Heavy and light chain substitutions in an antibody Fv against a Helicobacter HMA domain

The target is an HMA domain-containing protein from Helicobacter, bound here by an antibody Fv made of a heavy and a light chain.

Target sequence: MQNLTLKVGGIHCENCASKVKSILKGIKGVKHIEVEVIKMQGSGIVKIEFDAPASIEAIKEEILDCGYEVLE
Starting design, the first working design: VH: EVQLVESGGGLVQPGGSLRLSCAASGFTISEYSMHWVRQAPGKGLEWVARIIVSVGVERYADSVKGRFTISADTSKNTAYLQMNSLRAEDTAVYYCARSTLGGSLNIRAFDYWGQGTLVTVSS VL: DIQMTQSPSSLSASVGDRVTITCRASQDLSYNGRSFLAWYQQKPGKAPKLLIYWASNLQSGVPSRFSGSGSGTDFTLTISSLQPEDFATYYCQQSLSLPWTFGQGTKVEIK

The predicted pose of the binder on its target:
Amino acid sequence: MQNLTLKVGGIHCENCASKVKSILKGIKGVKHIEVEVIKMQGSGIVKIEFDAPASIEAIKEEILDCGYEVLE
Amino acid sequence: EVQLVESGGGLVQPGGSLRLSCAASGFTISEYSMHWVRQAPGKGLEWVARIIVSVGVERYADSVKGRFTISADTSKNTAYLQMNSLRAEDTAVYYCARSTLGGSLNIRAFDYWGQGTLVTVSS
Amino acid sequence: DIQMTQSPSSLSASVGDRVTITCRASQDLSYNGRSFLAWYQQKPGKAPKLLIYWASNLQSGVPSRFSGSGSGTDFTLTISSLQPEDFATYYCQQSLSLPWTFGQGTKVEIK
């Protein structure tokens, strides 16, 4: 079980957060996702628990492919 | 040497189905994203679909959603495009191409392409 | 979707000419200090070949007469001294987000 915390741009509300959760749940190996919306920044803190075959590289690729930004 | 070889193209009537294959050699597709890009005769390039092979995540152009399915078989090192409910506007050369992973660290471009397979949808 | 517009649609040039092709994106392609813009060359009956990634980085094996520049929404491919093998169609492509989209192409023809 690996853990990853990312700051993700493009998250402006709870609807955006739910969409990001749905996108990440589609990644094989992702087990749990928490999103804390930071409305003033248009971003969210995304915490992801995952096992193989999921990877940091695949997670980041999918986030960017779906139109969000990995800030940190 | 990296190579991608498409096959399975041909002539099909509207409403018909075809399955394209993209046999890869010189690399392991499970480490990449595999894409299909098409080019109608005399026209430009249109991205069609992508699979992140290791995790099985599929994305599709709006023009093909619900009709096309991208897949991969890592044991055969081959990607596929199942095309159903084909229309005349699907007529094109279909290329497979690869891209690496890593988000913003990825070049996010197609460094290797196959030579393409022609799909003609005609009554 | 991010729309990509190339200019010109075609051009005629002689061997040795300096050729410039432009590409405009409908949105800023910058992210983490990089512009997610690629250039491809395609000859008739062949697959596209990657020339440039991240707007200005030359792909391995591509001659140094090819260069890319620009950032944000406006990008340029330059061929400093056109060679006979460079007569082809050139495409720009954004890769910031799916669907990855291409310009309509620029055909470079012999004058």

Every structure below is a computed model, and whether a substitution helps, hurts or leaves binding unchanged is likewise a computed judgment, not a measurement. Residues are numbered sequentially along each chain.

The first design carries heavy R59K + heavy G103D, and it ranks lower than the starting design, which remains the working design. Heavy R59, in CDR-H2, forms a salt bridge with the target's helical E62, and K59 keeps it, as expected of another positively charged side chain. Heavy G103, in CDR-H3, lies only marginally near the target's E57; D103 has an equally slight contact with K60. Elsewhere, heavy R108 loses its contact with the target's L64. These small shifts do not clearly explain the result, and the two substitutions cannot be separated.

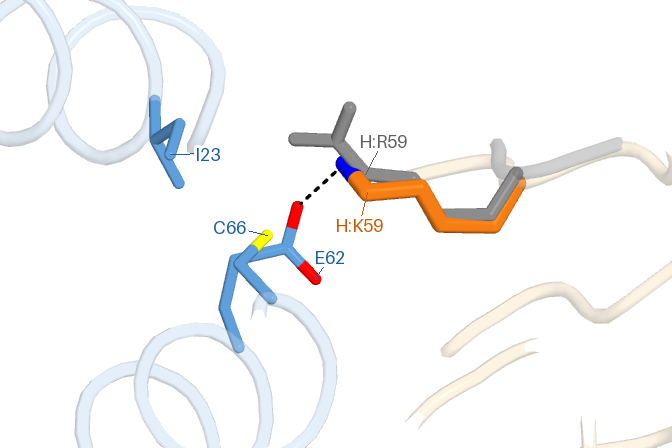
Close-up of heavy R59K, with the old side chain gray, the new one orange, and the target's I23, E62 and C66 blue. In every panel, a dashed line is a polar contact in that particular model; the text follows the consensus of the predictions, so the two can differ.

Next come heavy G102L + light Y31F, and the modelled interaction gets weaker, so neither is kept. Heavy G102, in CDR-H3, hydrogen-bonds to the target's E61 through its backbone. L102 retains that bond and adds contacts with K60, E61 and L64. Light Y31, in CDR-L1, lies against the target's L64, E69 and V70, and its side chain hydrogen-bonds to the backbone of V70. F31 still touches L64 and V70 but loses the hydrogen bond. Phenylalanine lacks tyrosine's hydroxyl, which may account for part of the loss, though the bulkier residue at 102 could also contribute.

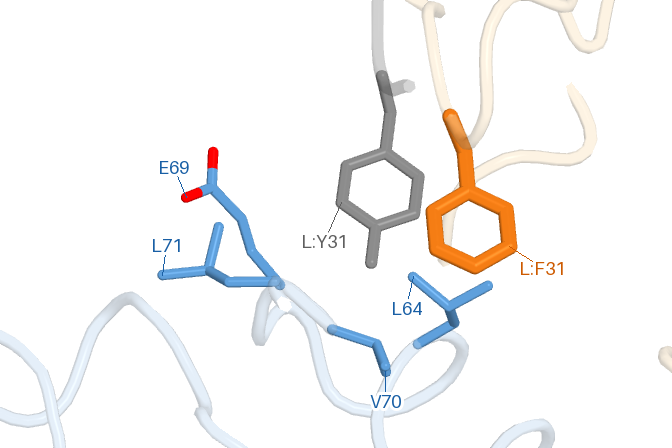
Close-up of light Y31F with the target's L64, E69, V70 and L71.

Heavy I107T + light L96K comes out ahead in the prediction and becomes the working design. Heavy position 107, in CDR-H3, has no lasting contact with the target before or after the change. Light L96, in CDR-L3, has only a slight contact with the target's L64, whereas K96 forms a salt bridge with E69. Pairing a positive charge with an acidic residue is a plausible source of the gain, although I107T was not tested separately.

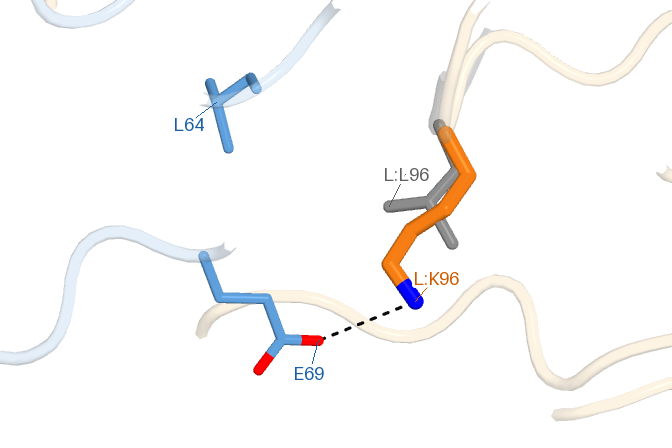
Close-up of light L96K with the target's L64 and E69.

Heavy R50L + light Y31T + light S97T ranks far lower, and the working design stands. In that design, heavy R50 of CDR-H2 forms salt bridges with the target's E62 and D65, light Y31 makes the contacts already described, and light S97 of CDR-L3 sits at the edge of L64, D65 and G67. The model of the new design does not settle into a reliable binding arrangement, so its contacts cannot be read. Leucine carries no charge and cannot replace arginine's salt bridges, a likely part of the problem, but the three changes remain entangled.

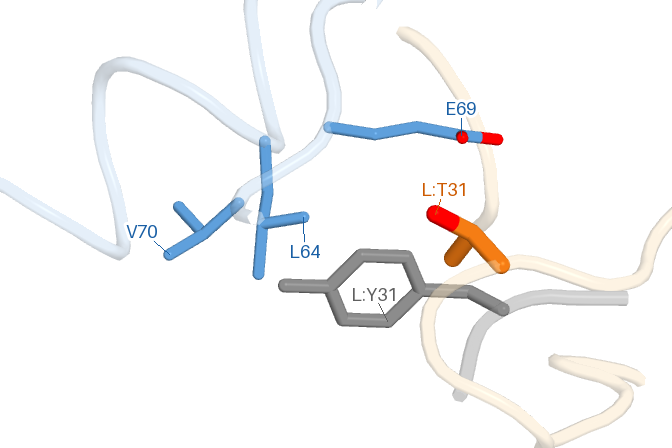
Close-up of light Y31T, the variant laid onto the earlier design's pose, with the target's L64, E69 and V70.

Heavy V55I + heavy G103L is inferior by the score and is set aside. Heavy V55, in CDR-H2, rests against the target's I27, P53 and A58. I55 keeps I27 and A58, loses P53, and gains a backbone-to-backbone hydrogen bond with K28. L103 now lies against K60, where glycine had no stable contact, while heavy I52 loses its contact with E62. The new contacts do not translate into a better prediction, and the pair does not show which change is responsible.

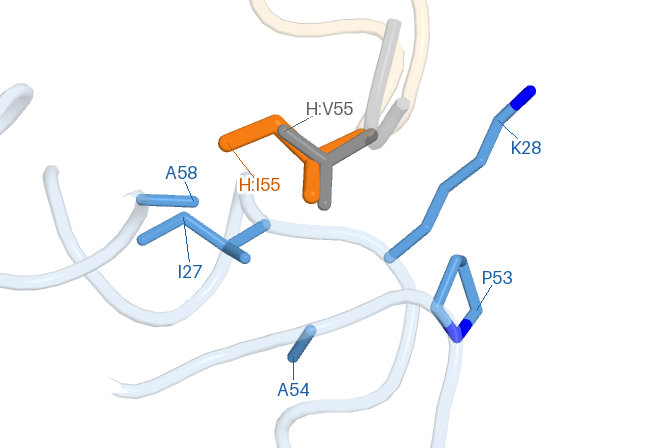
Close-up of heavy V55I with the target's I27, K28, P53, A54 and A58.

Heavy V55I + heavy G103L + heavy L105S also comes out behind in the prediction, leaving the working design unchanged. I55 again touches I27 and A58 but not P53, this time without the hydrogen bond to K28. L103 reaches both K60 and L64, and the contact between heavy I52 and E62 is again lost. Heavy position 105, in CDR-H3, makes no stable target contact as either leucine or serine. The contacts leave the cause open; the design still includes both V55I and G103L.

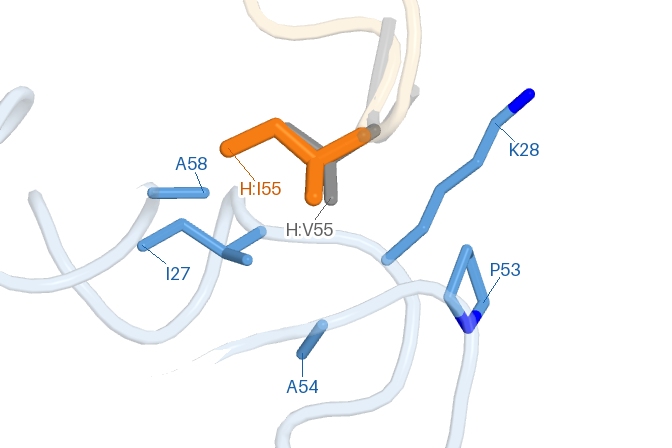
Close-up of heavy V55I with the target's I27, K28, P53, A54 and A58, in the design that also carries L105S.

With heavy V55T + heavy L101R, the modelled interaction gets much weaker, and the design is not carried forward. T55 keeps I27 and gains a backbone-to-backbone hydrogen bond with K28, but loses P53 and A58. Heavy L101, in CDR-H3, rests against the target's E61; R101 has only a fleeting contact there and forms no salt bridge. Heavy R59 gains a contact with C66, while heavy I52 loses E61 and E62 and light Y31 loses V70. Threonine is more polar than valine, so it may suit this partly nonpolar site less well, but L101R could be equally important.

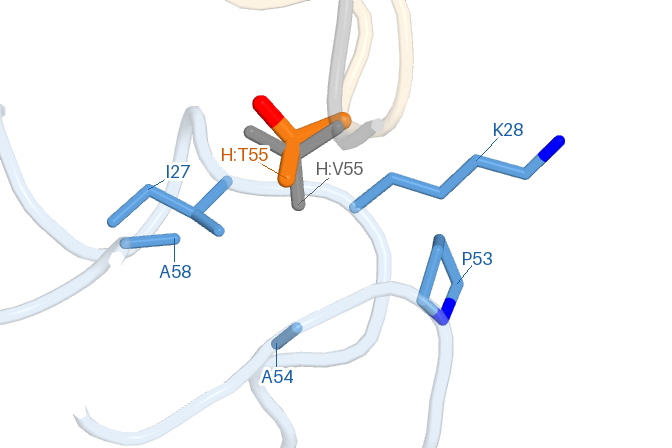
Close-up of heavy V55T with the target's I27, K28, P53, A54 and A58.

Heavy S54K + heavy V55I + light S95G ranks higher, and all three substitutions enter the working design. K54, in CDR-H2, has only slight contact with the target's K28 and P53, much as S54 had with P53 and A58. I55 touches I27 and A58 and hydrogen-bonds to K28, backbone to backbone. Light position 95, in CDR-L3, has no stable contact in either form. Elsewhere, the backbone of heavy G103 now hydrogen-bonds to E61, light K96 lies against L64, and light S97 lies against D65. In exchange, heavy I52 loses E61 and E62, and heavy R108 loses its salt bridge with E61. The added contacts around CDR-L3 and G103 may outweigh those losses, but no single substitution can claim the gain.

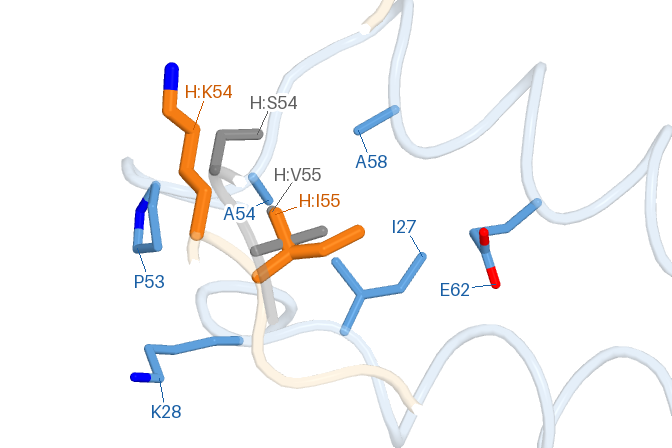
Close-up of heavy V55I and heavy S54K with the target's I27, K28, P53, A54, A58 and E62.

Light K96Y + light L98H is far inferior by the score, so both positions keep their residues. Before the change, light K96 lies against the target's L64, while light L98, also in CDR-L3, touches D65 and hydrogen-bonds to it, backbone to backbone. The new model gives no dependable placement of the binder, so the fate of these contacts is unknown. Tyrosine removes lysine's positive charge beside an acidic surface, which may hurt, but L98H could also be to blame.

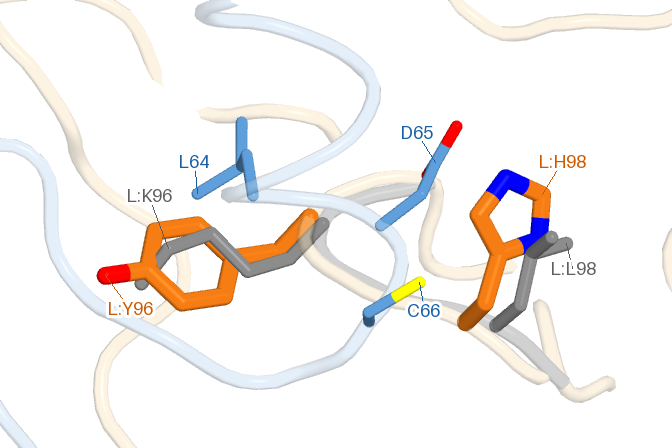
Close-up of light L98H and light K96Y, the variant laid onto the earlier design's pose, with the target's L64, D65 and C66.

Heavy G102Y + heavy G103R comes out behind in the prediction, and the glycines stay. Y102 lies against the target's E57, A58 and E61, replacing the glycine's backbone hydrogen bond to E61. R103 has no stable contact, and the backbone hydrogen bond from position 103 to E61 disappears as well. Heavy R108 regains its salt bridge with E61. The lost hydrogen bonds may cost more than the large aromatic side chain gains, though the two changes are not separated.

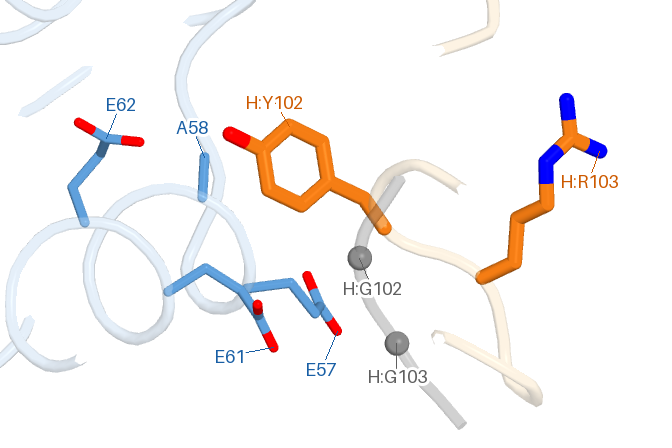
Close-up of heavy G102Y and heavy G103R with the target's E57, A58, E61 and E62.

Heavy S99T + heavy G103L + heavy L105S ranks lower, and none of the three is adopted. Heavy positions 99 and 105, both in CDR-H3, lack stable target contacts before and after. L103 rests against K60 and E61, and its backbone hydrogen-bonds to E57 rather than E61. Heavy R108 recovers its salt bridge with E61, but light S97 loses its contact with D65 and light W100 loses a hydrogen bond to D65. The weakened light-chain contacts with D65 may explain the result, but which substitution causes them is unclear.

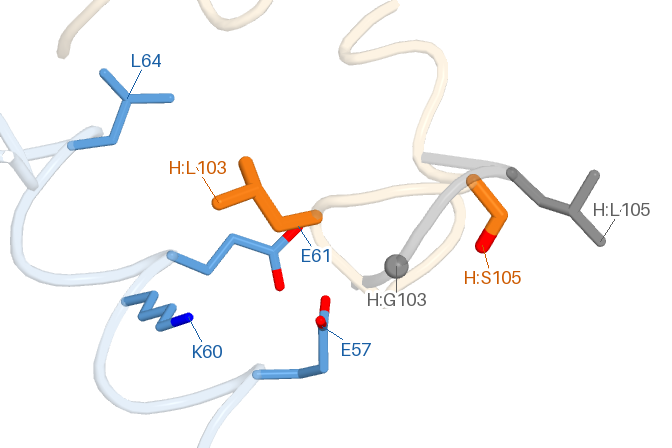
Close-up of heavy G103L and heavy L105S, the old binder laid onto the new pose, with the target's E57, K60, E61 and L64.

With heavy I52T + heavy G102A, the modelled interaction gets stronger, and this becomes the working design. Heavy I52, in CDR-H2, has only a slight contact with the target's E62, and T52 has no stable one. A102 gives up the glycine's backbone hydrogen bond to E61 but lies against E57, A58 and E61. Heavy I55 also gains contact with E62, and heavy R108 regains its salt bridge with E61. Alanine's small nonpolar side chain may add contact without much bulk, though I52T could share in the gain.

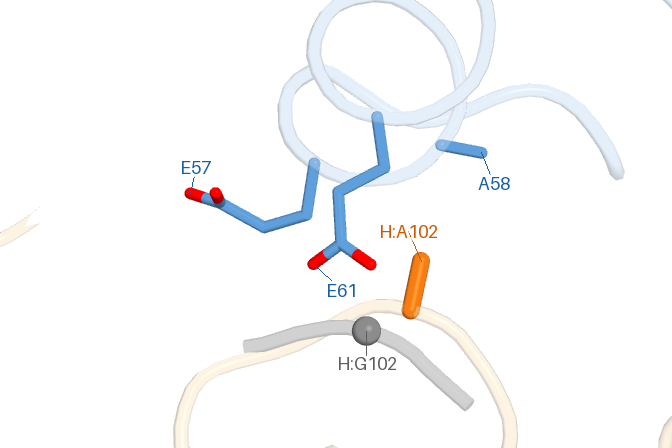
Close-up of heavy G102A with the target's E57, A58 and E61.

Heavy R108K + light Y31L ranks far lower, so the working design holds. Heavy R108, in CDR-H3, forms salt bridges with the target's E61 and D65; K108 keeps only the one with D65. Light Y31 and its replacement L31 both touch L64. Elsewhere, light K96 loses L64 and light W100 loses its hydrogen bond to D65. The missing salt bridge with E61 is a plausible cost, but the wider losses cannot be assigned to either substitution.

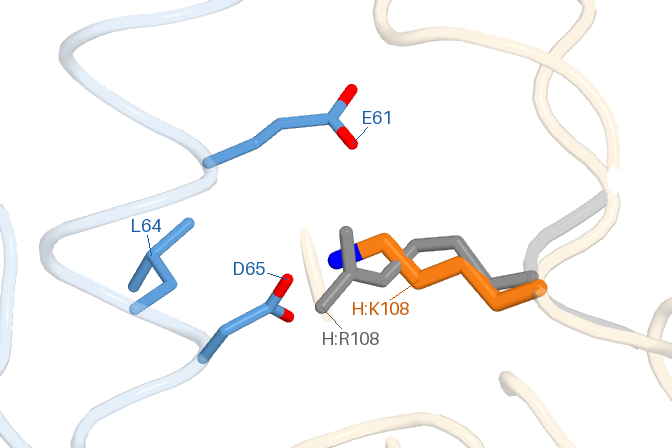
Close-up of heavy R108K with the target's E61, L64 and D65.

Heavy R59W + light K96Y is far inferior by the score and is dropped. Heavy R59 forms a salt bridge with the target's E62 and touches C66. W59 makes a hydrogen bond to E62 and lies against I23, D65 and C66. Light Y96 keeps only a trace of lysine's contact with L64, and light S97 loses D65. Both substitutions remove a positive charge facing an acidic surface, which may outweigh tryptophan's broader contact.

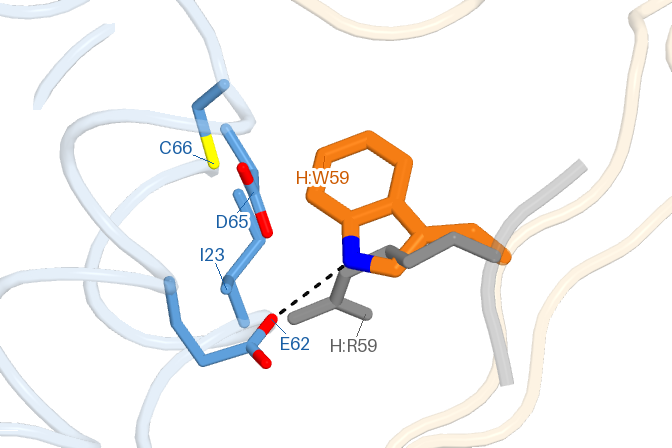
Close-up of heavy R59W with the target's I23, E62, D65 and C66.

Heavy R50H + heavy V53Q + heavy I55V comes out far behind in the prediction, and the working design is retained. All three positions are in CDR-H2. R50 forms salt bridges with the target's E62 and D65, V53 has a slight contact with K28, and I55 touches I27, A58 and E62 while hydrogen-bonding to K28, backbone to backbone. No trustworthy binding arrangement emerges for the new design, so the replacements' contacts remain unknown. Histidine is less reliably charged than arginine, which may weaken its pairing with the acids, but the other changes are not excluded.

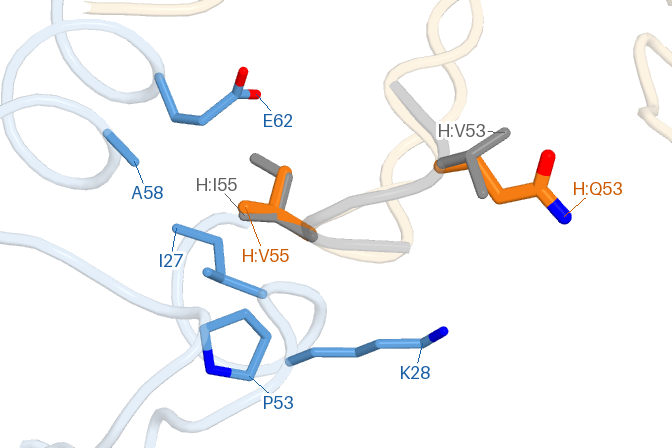
Close-up of heavy I55V and heavy V53Q, the variant laid onto the earlier design's pose, with the target's I27, K28, P53, A58 and E62.

Heavy I55T + heavy A102G makes the modelled interaction much weaker, and the working design is unchanged. T55 keeps I27 and the backbone-to-backbone hydrogen bond with K28, but loses A58 and E62. G102 has only a marginal contact with E61, where A102 had touched E57, A58 and E61. Heavy V57 gains E62, while heavy R59 loses C66. Both replacements reduce nonpolar side-chain surface, a likely reason for the drop, though their shares cannot be divided.

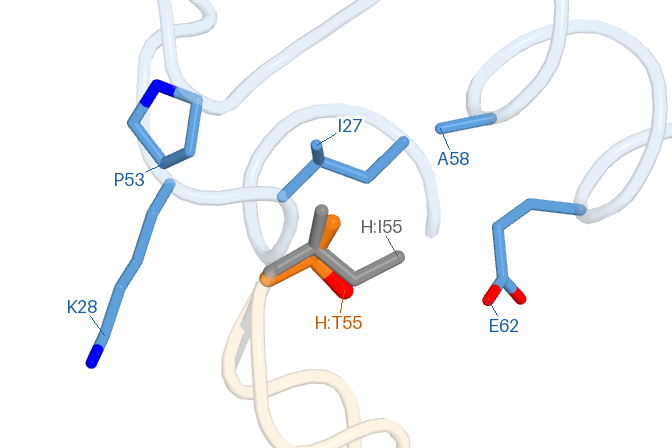
Close-up of heavy I55T with the target's I27, K28, P53, A58 and E62.

The overall best is therefore the design that introduced heavy I52T + heavy G102A. It also carries heavy S54K, V55I and I107T and light S95G and L96K, and it ranks far higher than the starting design in the prediction.

Final design: VH: EVQLVESGGGLVQPGGSLRLSCAASGFTISEYSMHWVRQAPGKGLEWVARITVKIGVERYADSVKGRFTISADTSKNTAYLQMNSLRAEDTAVYYCARSTLAGSLNTRAFDYWGQGTLVTVSS VL: DIQMTQSPSSLSASVGDRVTITCRASQDLSYNGRSFLAWYQQKPGKAPKLLIYWASNLQSGVPSRFSGSGSGTDFTLTISSLQPEDFATYYCQQGKSLPWTFGQGTKVEIK

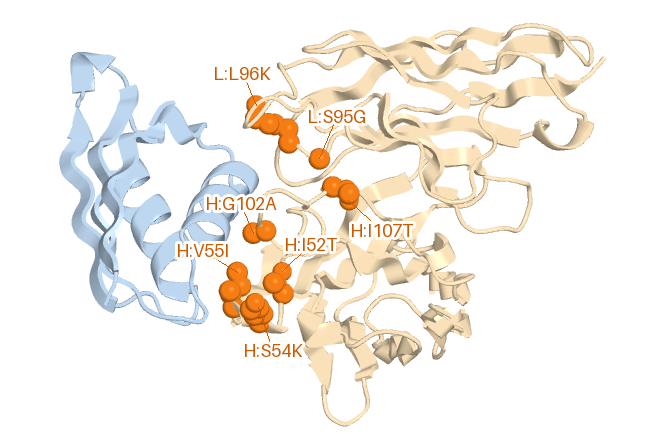
The whole final complex, with the target pale blue, the binder pale orange, and the side chains that differ from the start shown as orange spheres.

What this target wants, according to the predictions, is positive charge against its acidic helical surface, alongside small or nonpolar side chains where the surface allows close contact. Heavy R50, R59 and R108 form salt bridges with E62, D65 and E61, and arginine is the favored choice at all three. Every replacement tried there ranks lower, even lysine at 59 and 108, though always alongside other changes. Light K96 is also favored: it arrives in a higher-ranking design, and both designs with tyrosine there fall far behind.

Heavy position 55 favors an aliphatic side chain against I27 and A58. Isoleucine is in the best design, valine served in earlier working designs, and threonine appears in two that rank far lower. Heavy 102 favors a small residue, with alanine in the best design and leucine and tyrosine in weaker ones. Heavy 103 is best left as glycine, whose backbone hydrogen-bonds to E61; aspartate, leucine and arginine all appear only in lower-ranking designs. Light Y31 and L98 are also worth keeping, since no design that changes them ranks higher, but their individual importance is unproven. Heavy V57 and N106 contact I27 and E61 in the final model and were never varied.

The predictions advise against removing the arginines, putting a polar residue at heavy 55, or adding bulk at heavy 102 and 103. They also caution that extra contacts alone do not guarantee a higher rank. Because every design combined substitutions, testing them singly would be the clearest way to firm up these lessons.